# Fitting a nanobody to the helices of an HPt domain

The site on this HPt domain-containing protein poses a familiar chemical problem. Its largely helical surface mixes nonpolar side chains with charged and polar ones, so a binder must cover the former without stranding the latter away from water.

Target sequence: MTDKPHLDEEALAELQDVMEDEFEVLIQTYLADSRTRLDSLRQNLEAGDADAFAKTAHSFKGSCINIGAPCLGALCMEAEQAGKAGNLDEAEPIVEAIEVEFSEVTTRLKSFGEST

Starting nanobody (VHH): EVQLVESGGGLVQPGGSLRLSCTTSTSILSFFVMGWYRQAPGKQRELVASIKLSGKIKYADSMKGRFTISRDNARNTVFLEMNNLTTEDTAVYYCNAIQIRIRMGEREYWGQGTQVTVSS

Here is the predicted structure of the unmutated complex.
């Protein structure tokens, strides 16, 4: 986790060049979907629904990989593993870490689109 | 692995309508562009309609006004509404999707196709 960058900026720059006008839409879509998934993780945790928690974390992990957010992706993998194991008691600190990292990723993605 | 599954093809009389569906095994929003192509016997595969991530739509000139592409992001499905069909629309219709993957470049995916037959 600590050895992983918040964003894979070289790869994002390459993606931006290929996608042109669609790149901004990709970023906006990722951020909106990620907010929804984070809210769902909280709801699943409160409901004790380990299966839904794992499925949401899996989906969130996939989108982090696609956007080049390896640190957040690794946290989502930890959440997925906790849900699959039924260890929702241990999931609260993982969700808190996801919230903090998502805030960092959000800031960096918004700055990336403006200055590159 | 990304999979595209088409449905909704079949036999229809001239002037009739069909709705094709293509469901993806991953989030539809992971694709840069999705669309429909068709191939009649002995002809080259041709674009029918496409929709980009932003919602920008393109139609082949001969289909404009008769065919409508749309998507349902929650169901990971792209649709093709086909109206006023003629025998010249008889073809296998293929769902297509292009994903631009970080560090892995462009990947193109095709469905297996669904037959549309317009016959009296």
């Amino acid at each position: 986790m600590t050895d992983k960058p918040h964003l894979d900026e070289e790869a994002l720059a390459e993606l931006q060049d290929v996608m042109e006008d669609e790149f901004e839409v990709l970023i906006q879509t990722y951020l909106a979907d990620s907010r929804t998934r984070l809210d769902s993780l909280r709801q699943n945790l409160e409901a004790g629904d380990a299966d839904a928690f794992a499925k949401t974390a899996h989906s969130f992990k996939g989108s982090c990989i696609n956007i080049g957010a390896p640190c957040l992706g690794a946290l989502c993998m930890e959440a997925e593993q906790a849900g699959k194991a039924g260890n929702l008691d241990e999931a609260e600190p993982i969700v808190e870490a996801i919230e903090v990292e998502f805030s960092e990723v959000t800031t960096r993605l918004k700055s990336f689109g403006e200055s590159t | 692995e990304v999979q595209l599954v088409e449905s909704g093809g079949g036999l229809v009389q001239p002037g009739g309508s069909l709705r094709l569906s293509c469901t993806t095994s991953t989030s539809i929003l992971s694709f840069f562009v999705m669309g429909w192509y068709r191939q009649a016997p002995g002809k080259q595969r041709e674009l029918v309609a496409s929709i980009k991530l932003s919602g920008k739509i393109k139609y082949a000139d001969s289909m404009k006004g008769r065919f409508t592409i749309s998507r349902d992001n929650a169901r990971n499905t792209v649709f093709l509404e086909m109206n006023n069909l003629t025998t010249e629309d008889t073809a296998v219709y293929y769902c297509n999707a292009i994903q631009i993957r970080i560090r892995m470049g462009e990947r193109e995916y095709w469905g297996q196709g669904t037959q549309v037959t317009v016959s009296s």

Every structure and every effect on binding described here comes from computation, not experiment. Residues are numbered sequentially along each chain, not by an antibody scheme. All substitutions are in the binder, and each round is compared with the parent sequence, the best design up to that point.

## Round 1: L53→I and I102→V

Binder L53, in CDR2, rests on target V25 and L26, while I102, in CDR3, lies against target A11 and L12. Taken together, the substitutions appear to favor binding in the model, and both enter the parent sequence.

The pose shifts. V102 keeps the old contacts, adds target I67 and G68, and forms a backbone-to-backbone hydrogen bond with target N66, while I53 only grazes the surface. CDR1 trades contacts near target E22 and T29 for others at R37, S59 and G62. The smaller valine may let CDR3 settle closer, although neither substitution is tested alone.

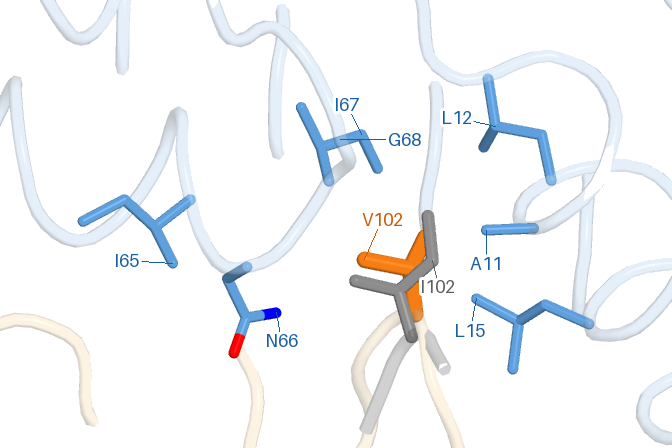
I102→V beside target A11, L12, N66, I67 and G68, with the old side chain gray, the new one orange and target residues blue. Dashes in these pictures mark polar contacts in a single prediction; the text follows the consensus of the predictions, so the two can differ.

## Round 2: I100→A

In CDR3, I100 contacts target M19 and L26, and its backbone hydrogen-bonds to target N66. Carrying I100→A, the binder is predicted to interact more strongly than the parent sequence, so alanine is kept.

A100 preserves all these contacts. CDR2 gains backbone hydrogen bonds to target E22, while CDR1 leaves target S59 and G62. A methyl group seems sufficient here, and isoleucine may have crowded the interface.

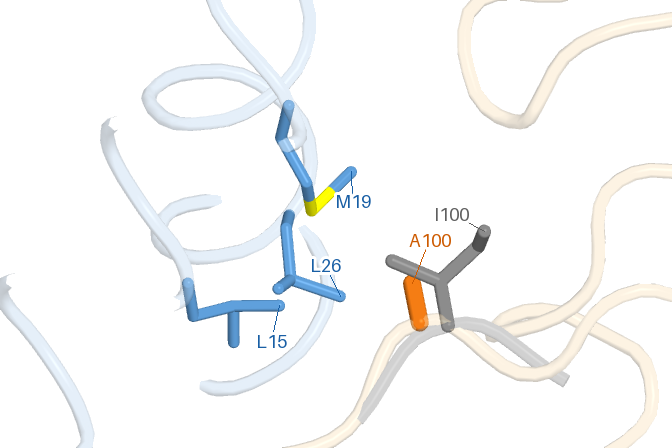
I100→A with target L15, M19 and L26.

## Round 3: I28→F

I28, in CDR1, sits against target S63 and N66. Built from the parent sequence, the I28→F variant is predicted to be much the weaker binder and is dropped.

F28 lies instead against target R37 and S59, and the hydrogen bonds from binder S30 to target D33 and binder A100 to target N66 disappear. The ring probably cannot fit where isoleucine sat.

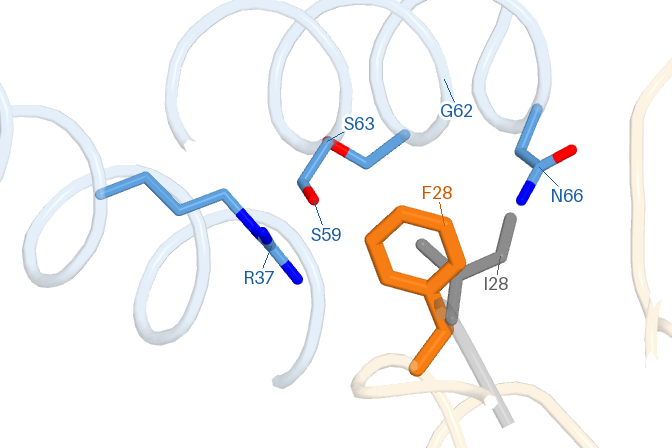
I28→F with target R37, S59, S63 and N66.

## Round 4: F31→L, K52→L and R103→I

Binder F31 contacts target L26, Y30, S63 and N66; K52 lies against target E22; and R103 forms a salt bridge with target D8. The predicted outcome is a loss relative to the parent sequence, which stays in place.

L31 exchanges target Y30 for T29, and L52 still meets E22, but I103 makes no lasting contact. Losing the salt bridge is a plausible cause, though the effects cannot be separated.

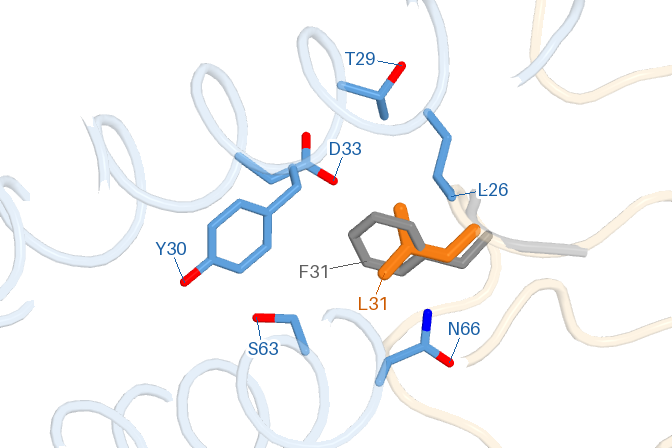
F31→L with target L26, T29, Y30, S63 and N66.

## Round 5: F31→L, M34→V and E106→L

Binder F31 again starts against target L26, Y30, S63 and N66, whereas M34 and E106 have no regular partners on the target. As a group, the substitutions are predicted to favor binding, and all are carried forward.

L31 touches target L26, T29, Y30 and S63, and L106 reaches target V18; V34 stays out of contact. CDR1 regains target S59 and G62 as CDR2 loses its hydrogen bonds to E22. Leucine suits a nonpolar neighbor like V18 better than glutamate does, which may account for part of the gain.

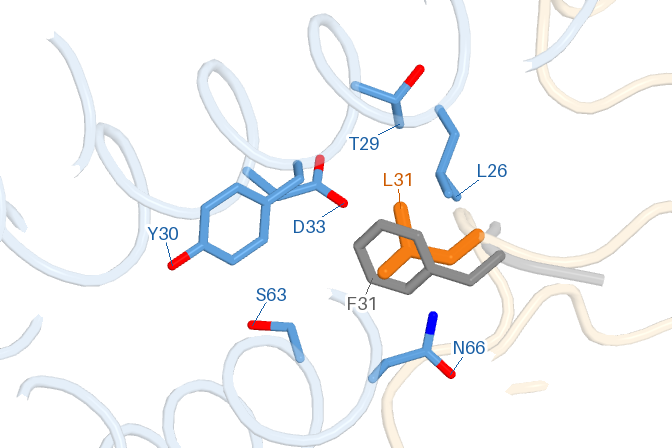
F31→L beside target L26, T29, Y30, D33 and S63.

## Round 6: R101→G

R101, in CDR3, leans on target N66. With R101→G, the modelled interaction is weaker than that of the parent sequence, so arginine stays.

G101 only brushes target L15 and N66, and binder I53 loses target L26. Removing the side chain entirely may both sacrifice packing and loosen the loop.

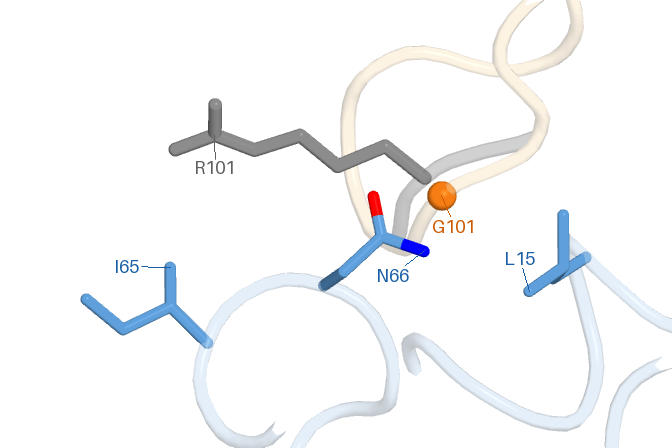
R101→G with target L15, I65 and N66.

## Round 7: I28→T

Binder I28 now covers target G62, S63 and N66. The I28→T variant is expected to bind far more weakly than the parent sequence and is discarded.

T28 hydrogen-bonds to target R37 but abandons isoleucine's patch, and binder S27 leaves target S59. The new polar contact apparently cannot replace that close fit.

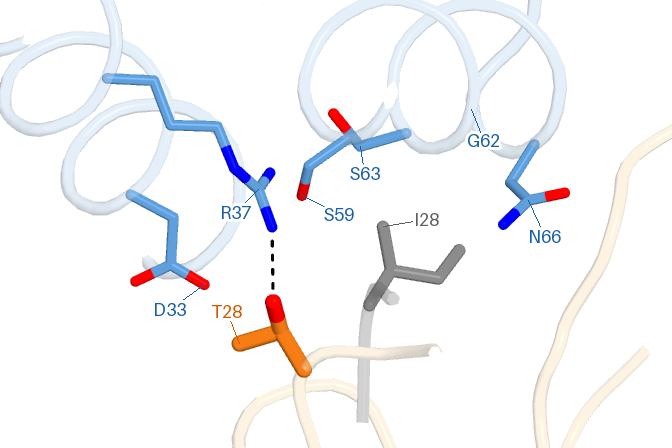
I28→T with target R37, S59, G62, S63 and N66.

## Round 8: K52→T, G105→S and L106→I

Binder K52 and G105 lightly touch target E22 and L15, respectively, and L106 rests on target V18. The computed outcome is a loss, leaving the parent sequence unchanged.

T52 falls out of contact, S105 skims target L15 and V18, and I106 retains V18. These small differences do not clearly explain the result.

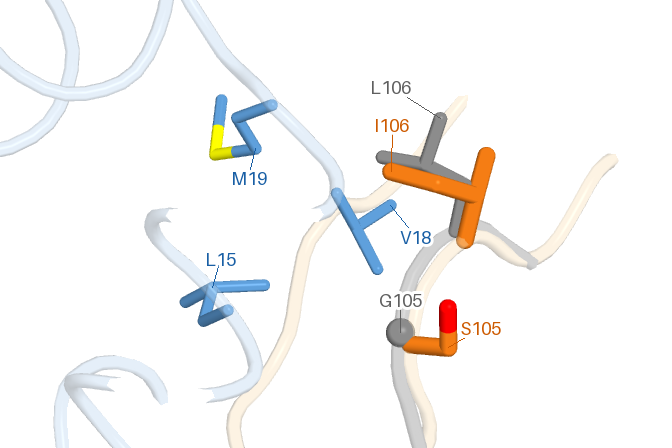
L106→I and G105→S with target L15, V18 and M19.

## Round 9: S30→G, K52→R and I53→V

Binder S30 hydrogen-bonds to target D33, K52 grazes target E22, and I53 covers target V25, L26 and T29. Together, the substitutions appear strongly to disfavor predicted binding, and none is kept.

R52 gains a salt bridge with target E22, but V53 makes only light contact and G30 cannot supply the hydroxyl for D33. Binder S27 and I28 slip from target S59, G62 and S63, suggesting that a disturbed CDR1 outweighs the new charge pair.

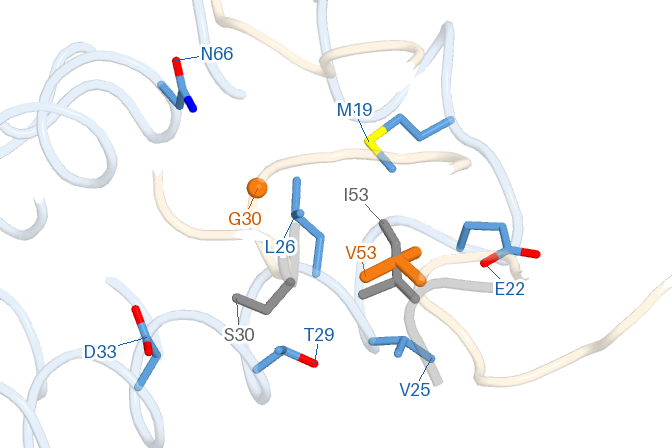
I53→V and S30→G with target E22, V25, L26, T29 and D33.

## Round 10: I53→V

Binder I53, against target V25, L26 and T29, now changes alone. Carrying I53→V, the binder roughly matches the parent sequence in predicted strength, and isoleucine remains.

V53 keeps target V25 and T29, and binder K52 forms a salt bridge with target E22. This tolerance points to the other substitutions, or their combination with valine, as the problem in round 9.

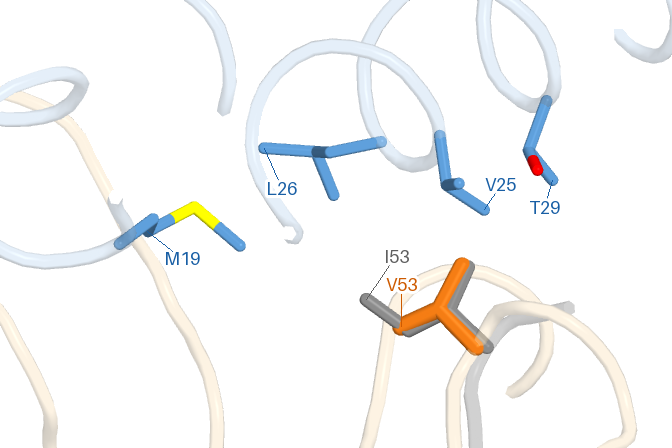
I53→V with target V25, L26 and T29.

## Round 11: I28→V, S30→T and G105→K

Binder I28 lies over target G62, S63 and N66, S30 bonds to target D33, and G105 skirts target L15. This variant is modelled as a much weaker binder than the parent sequence and is set aside.

V28 merely brushes target R37, T30 loses the hydrogen bond, and K105 finds no partner. Even conservative changes may unseat CDR1, although the lysine could share responsibility.

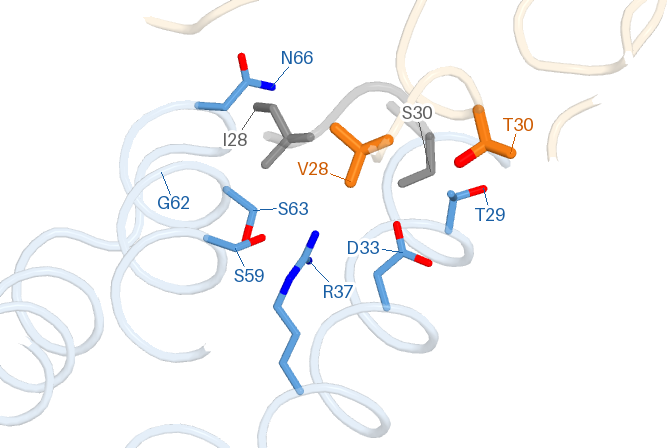
I28→V and S30→T with target T29, D33, R37, G62, S63 and N66.

## Round 12: S27→A

S27, in CDR1, nestles against target S59. The predicted outcome for S27→A is a large loss against the parent sequence, so serine stays.

A27 has no persistent target contact. Only a hydroxyl is removed, so that group may support the local fit or loop shape, though the contacts alone hardly explain so large an effect.

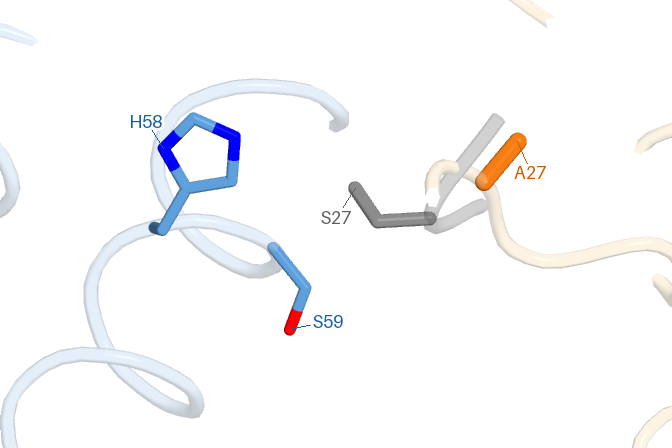
S27→A with target H58 and S59.

## Round 13: K52→N, S54→T and L106→F

Binder K52 and S54 make glancing contact with target E22 and V25, respectively, while L106 meets target V18. Taken together, the substitutions are predicted to disfavor binding sharply and are not adopted.

N52 loses contact, yet T54 settles against target V25 and F106 spans target V18 and M19. The contacts offer no clear explanation; touching more of the target need not mean fitting better.

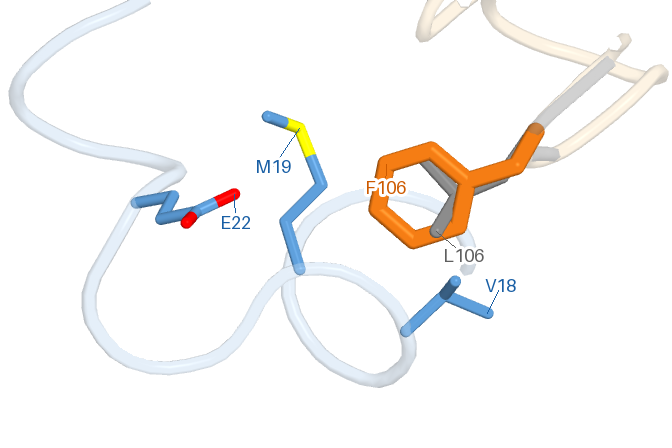
L106→F with target V18, M19 and E22.

## Round 14: I28→L, V102→E and G105→V

Binder I28 contacts target G62, S63 and N66, and G105 grazes target L15. V102 sits among target A11, L12, I67 and G68, its backbone bonded to N66. The variant's computed interaction is far weaker than that of the parent sequence, which is retained.

No reliable pose emerges, so new contacts cannot be assigned. A charge in valine's nonpolar niche is one suspect, and the altered shape at position 28 is another.

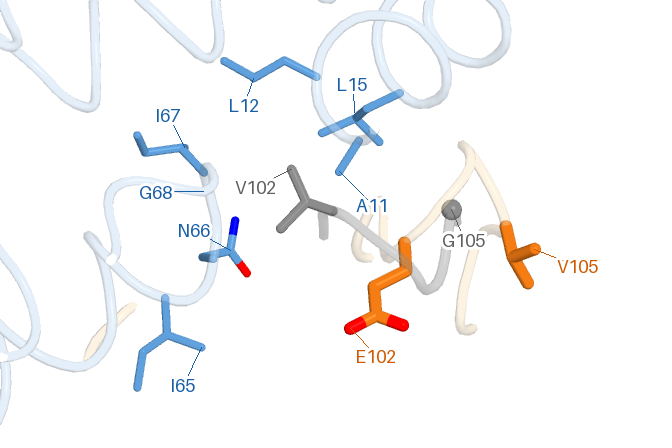
V102→E and G105→V, laid onto the earlier design's pose, with target A11, L12, L15, N66, I67 and G68.

## Round 15: I53→L and R101→A

Binder I53 touches target V25, L26 and T29, and R101 touches target N66. The variant is predicted to be neither appreciably stronger nor weaker, and the parent sequence stands.

L53 keeps only target L26, while A101 still meets N66. Set beside the glycine result, this suggests that position 101 benefits from a side chain but does not require a charge.

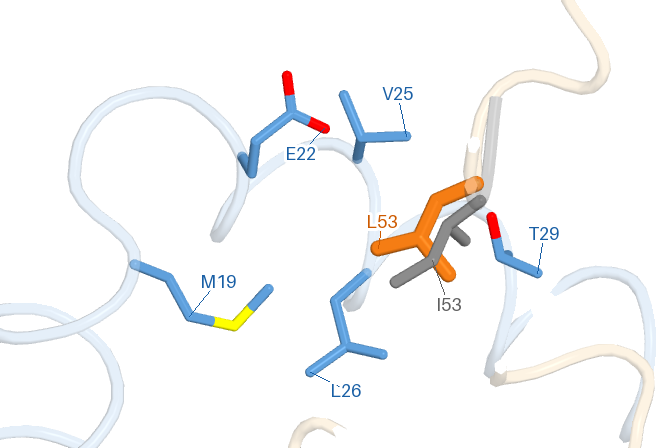
I53→L with target V25, L26 and T29.

## Round 16: R101→W

Binder R101, against target N66, again changes alone. The modelled outcome for R101→W is a heavy loss, and the parent sequence keeps arginine.

W101 still contacts target N66, while binder I53 leaves target T29 and CDR2 hydrogen-bonds to target E22. The rigid ring may push the binder out of its preferred seating, where flexible arginine or small alanine does not.

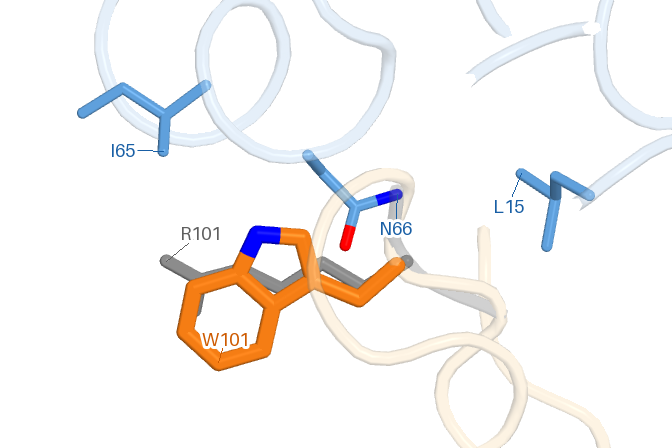
R101→W with target L15, I65 and N66.

## Round 17: S30→R, I53→L and R101→Q

Binder S30 hydrogen-bonds to target D33, I53 covers target V25, L26 and T29, and R101 adjoins target N66. In combination, the substitutions appear strongly unfavorable to predicted binding and are rejected.

Q101 hydrogen-bonds to target N66, and L53 keeps V25 and L26 while its backbone bonds to E22. However, R30 approaches the like-charged target R37, and CDR1 loses target S59, G62 and S63. Since L53 is tolerated in round 15, repulsion at position 30 is a reasonable suspect.

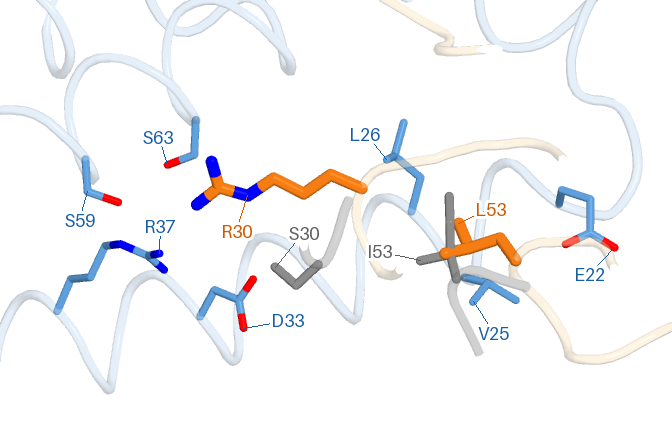
I53→L and S30→R with target E22, V25, L26, D33 and R37.

## Round 18: A100→G and L106→E

Binder A100 contacts target M19 and bonds through its backbone to N66, while L106 covers target V18. Carrying both substitutions, the binder is expected to interact far more weakly than the parent sequence, so neither is kept.

The pose shifts. G100 only skims target V18 and M19, E106 makes no stable contact, and binder residues 100 and 101 lose their hold on target N66. Stripping both nonpolar side chains probably leaves CDR3 poorly anchored.

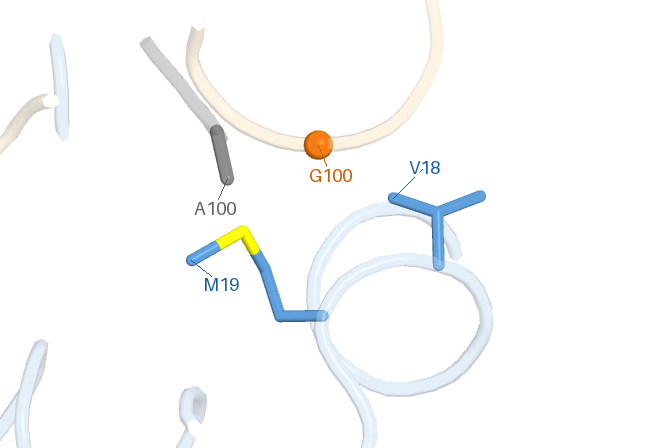
A100→G, with the old binder laid onto the new pose, beside target V18 and M19.

## What the predictions favor

The best design is the round 5 variant, which accumulates F31→L, M34→V, L53→I, I100→A, I102→V and E106→L. It is predicted to bind far better than the starting nanobody, with a confidently modelled interface.

Final sequence: EVQLVESGGGLVQPGGSLRLSCTTSTSILSLFVVGWYRQAPGKQRELVASIKISGKIKYADSMKGRFTISRDNARNTVFLEMNNLTTEDTAVYYCNAIQARVRMGLREYWGQGTQVTVSS

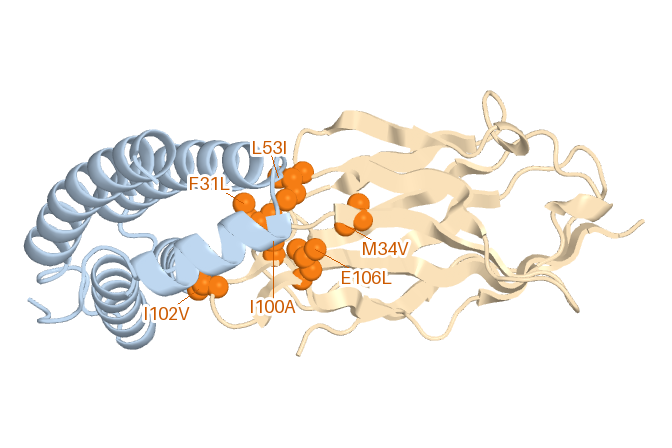
The whole final complex, with the target pale blue, the binder pale orange and side chains that differ from the start as orange spheres.

The predictions favor a precisely fitted CDR1: serine at 27 against target S59, isoleucine at 28 over target G62, S63 and N66, and serine at 30 bonded to target D33. Leucine at 31 fits against target L26, T29, Y30 and S63. In CDR2, position 53 is more forgiving, accepting isoleucine, valine or leucine near target L26.

In CDR3, they favor compact nonpolar side chains: alanine at 100 against target M19, valine at 102 among target A11, L12, I67 and G68, and leucine at 106 on target V18. Target N66 is the polar hub, hydrogen-bonding to binder Q99 and the backbone at 100 and 102, while binder R103 pairs with target D8.

The changes to avoid are replacing binder I28, removing the hydroxyl of S27, and putting glycine or tryptophan at 101. Less certainly, because they occur only in combinations, the predictions also discourage a positive charge at 30, acids at 102 or 106, and loss of R103. Extra polar contacts with target E22 do not appear to make up for an unseated CDR1 or CDR3.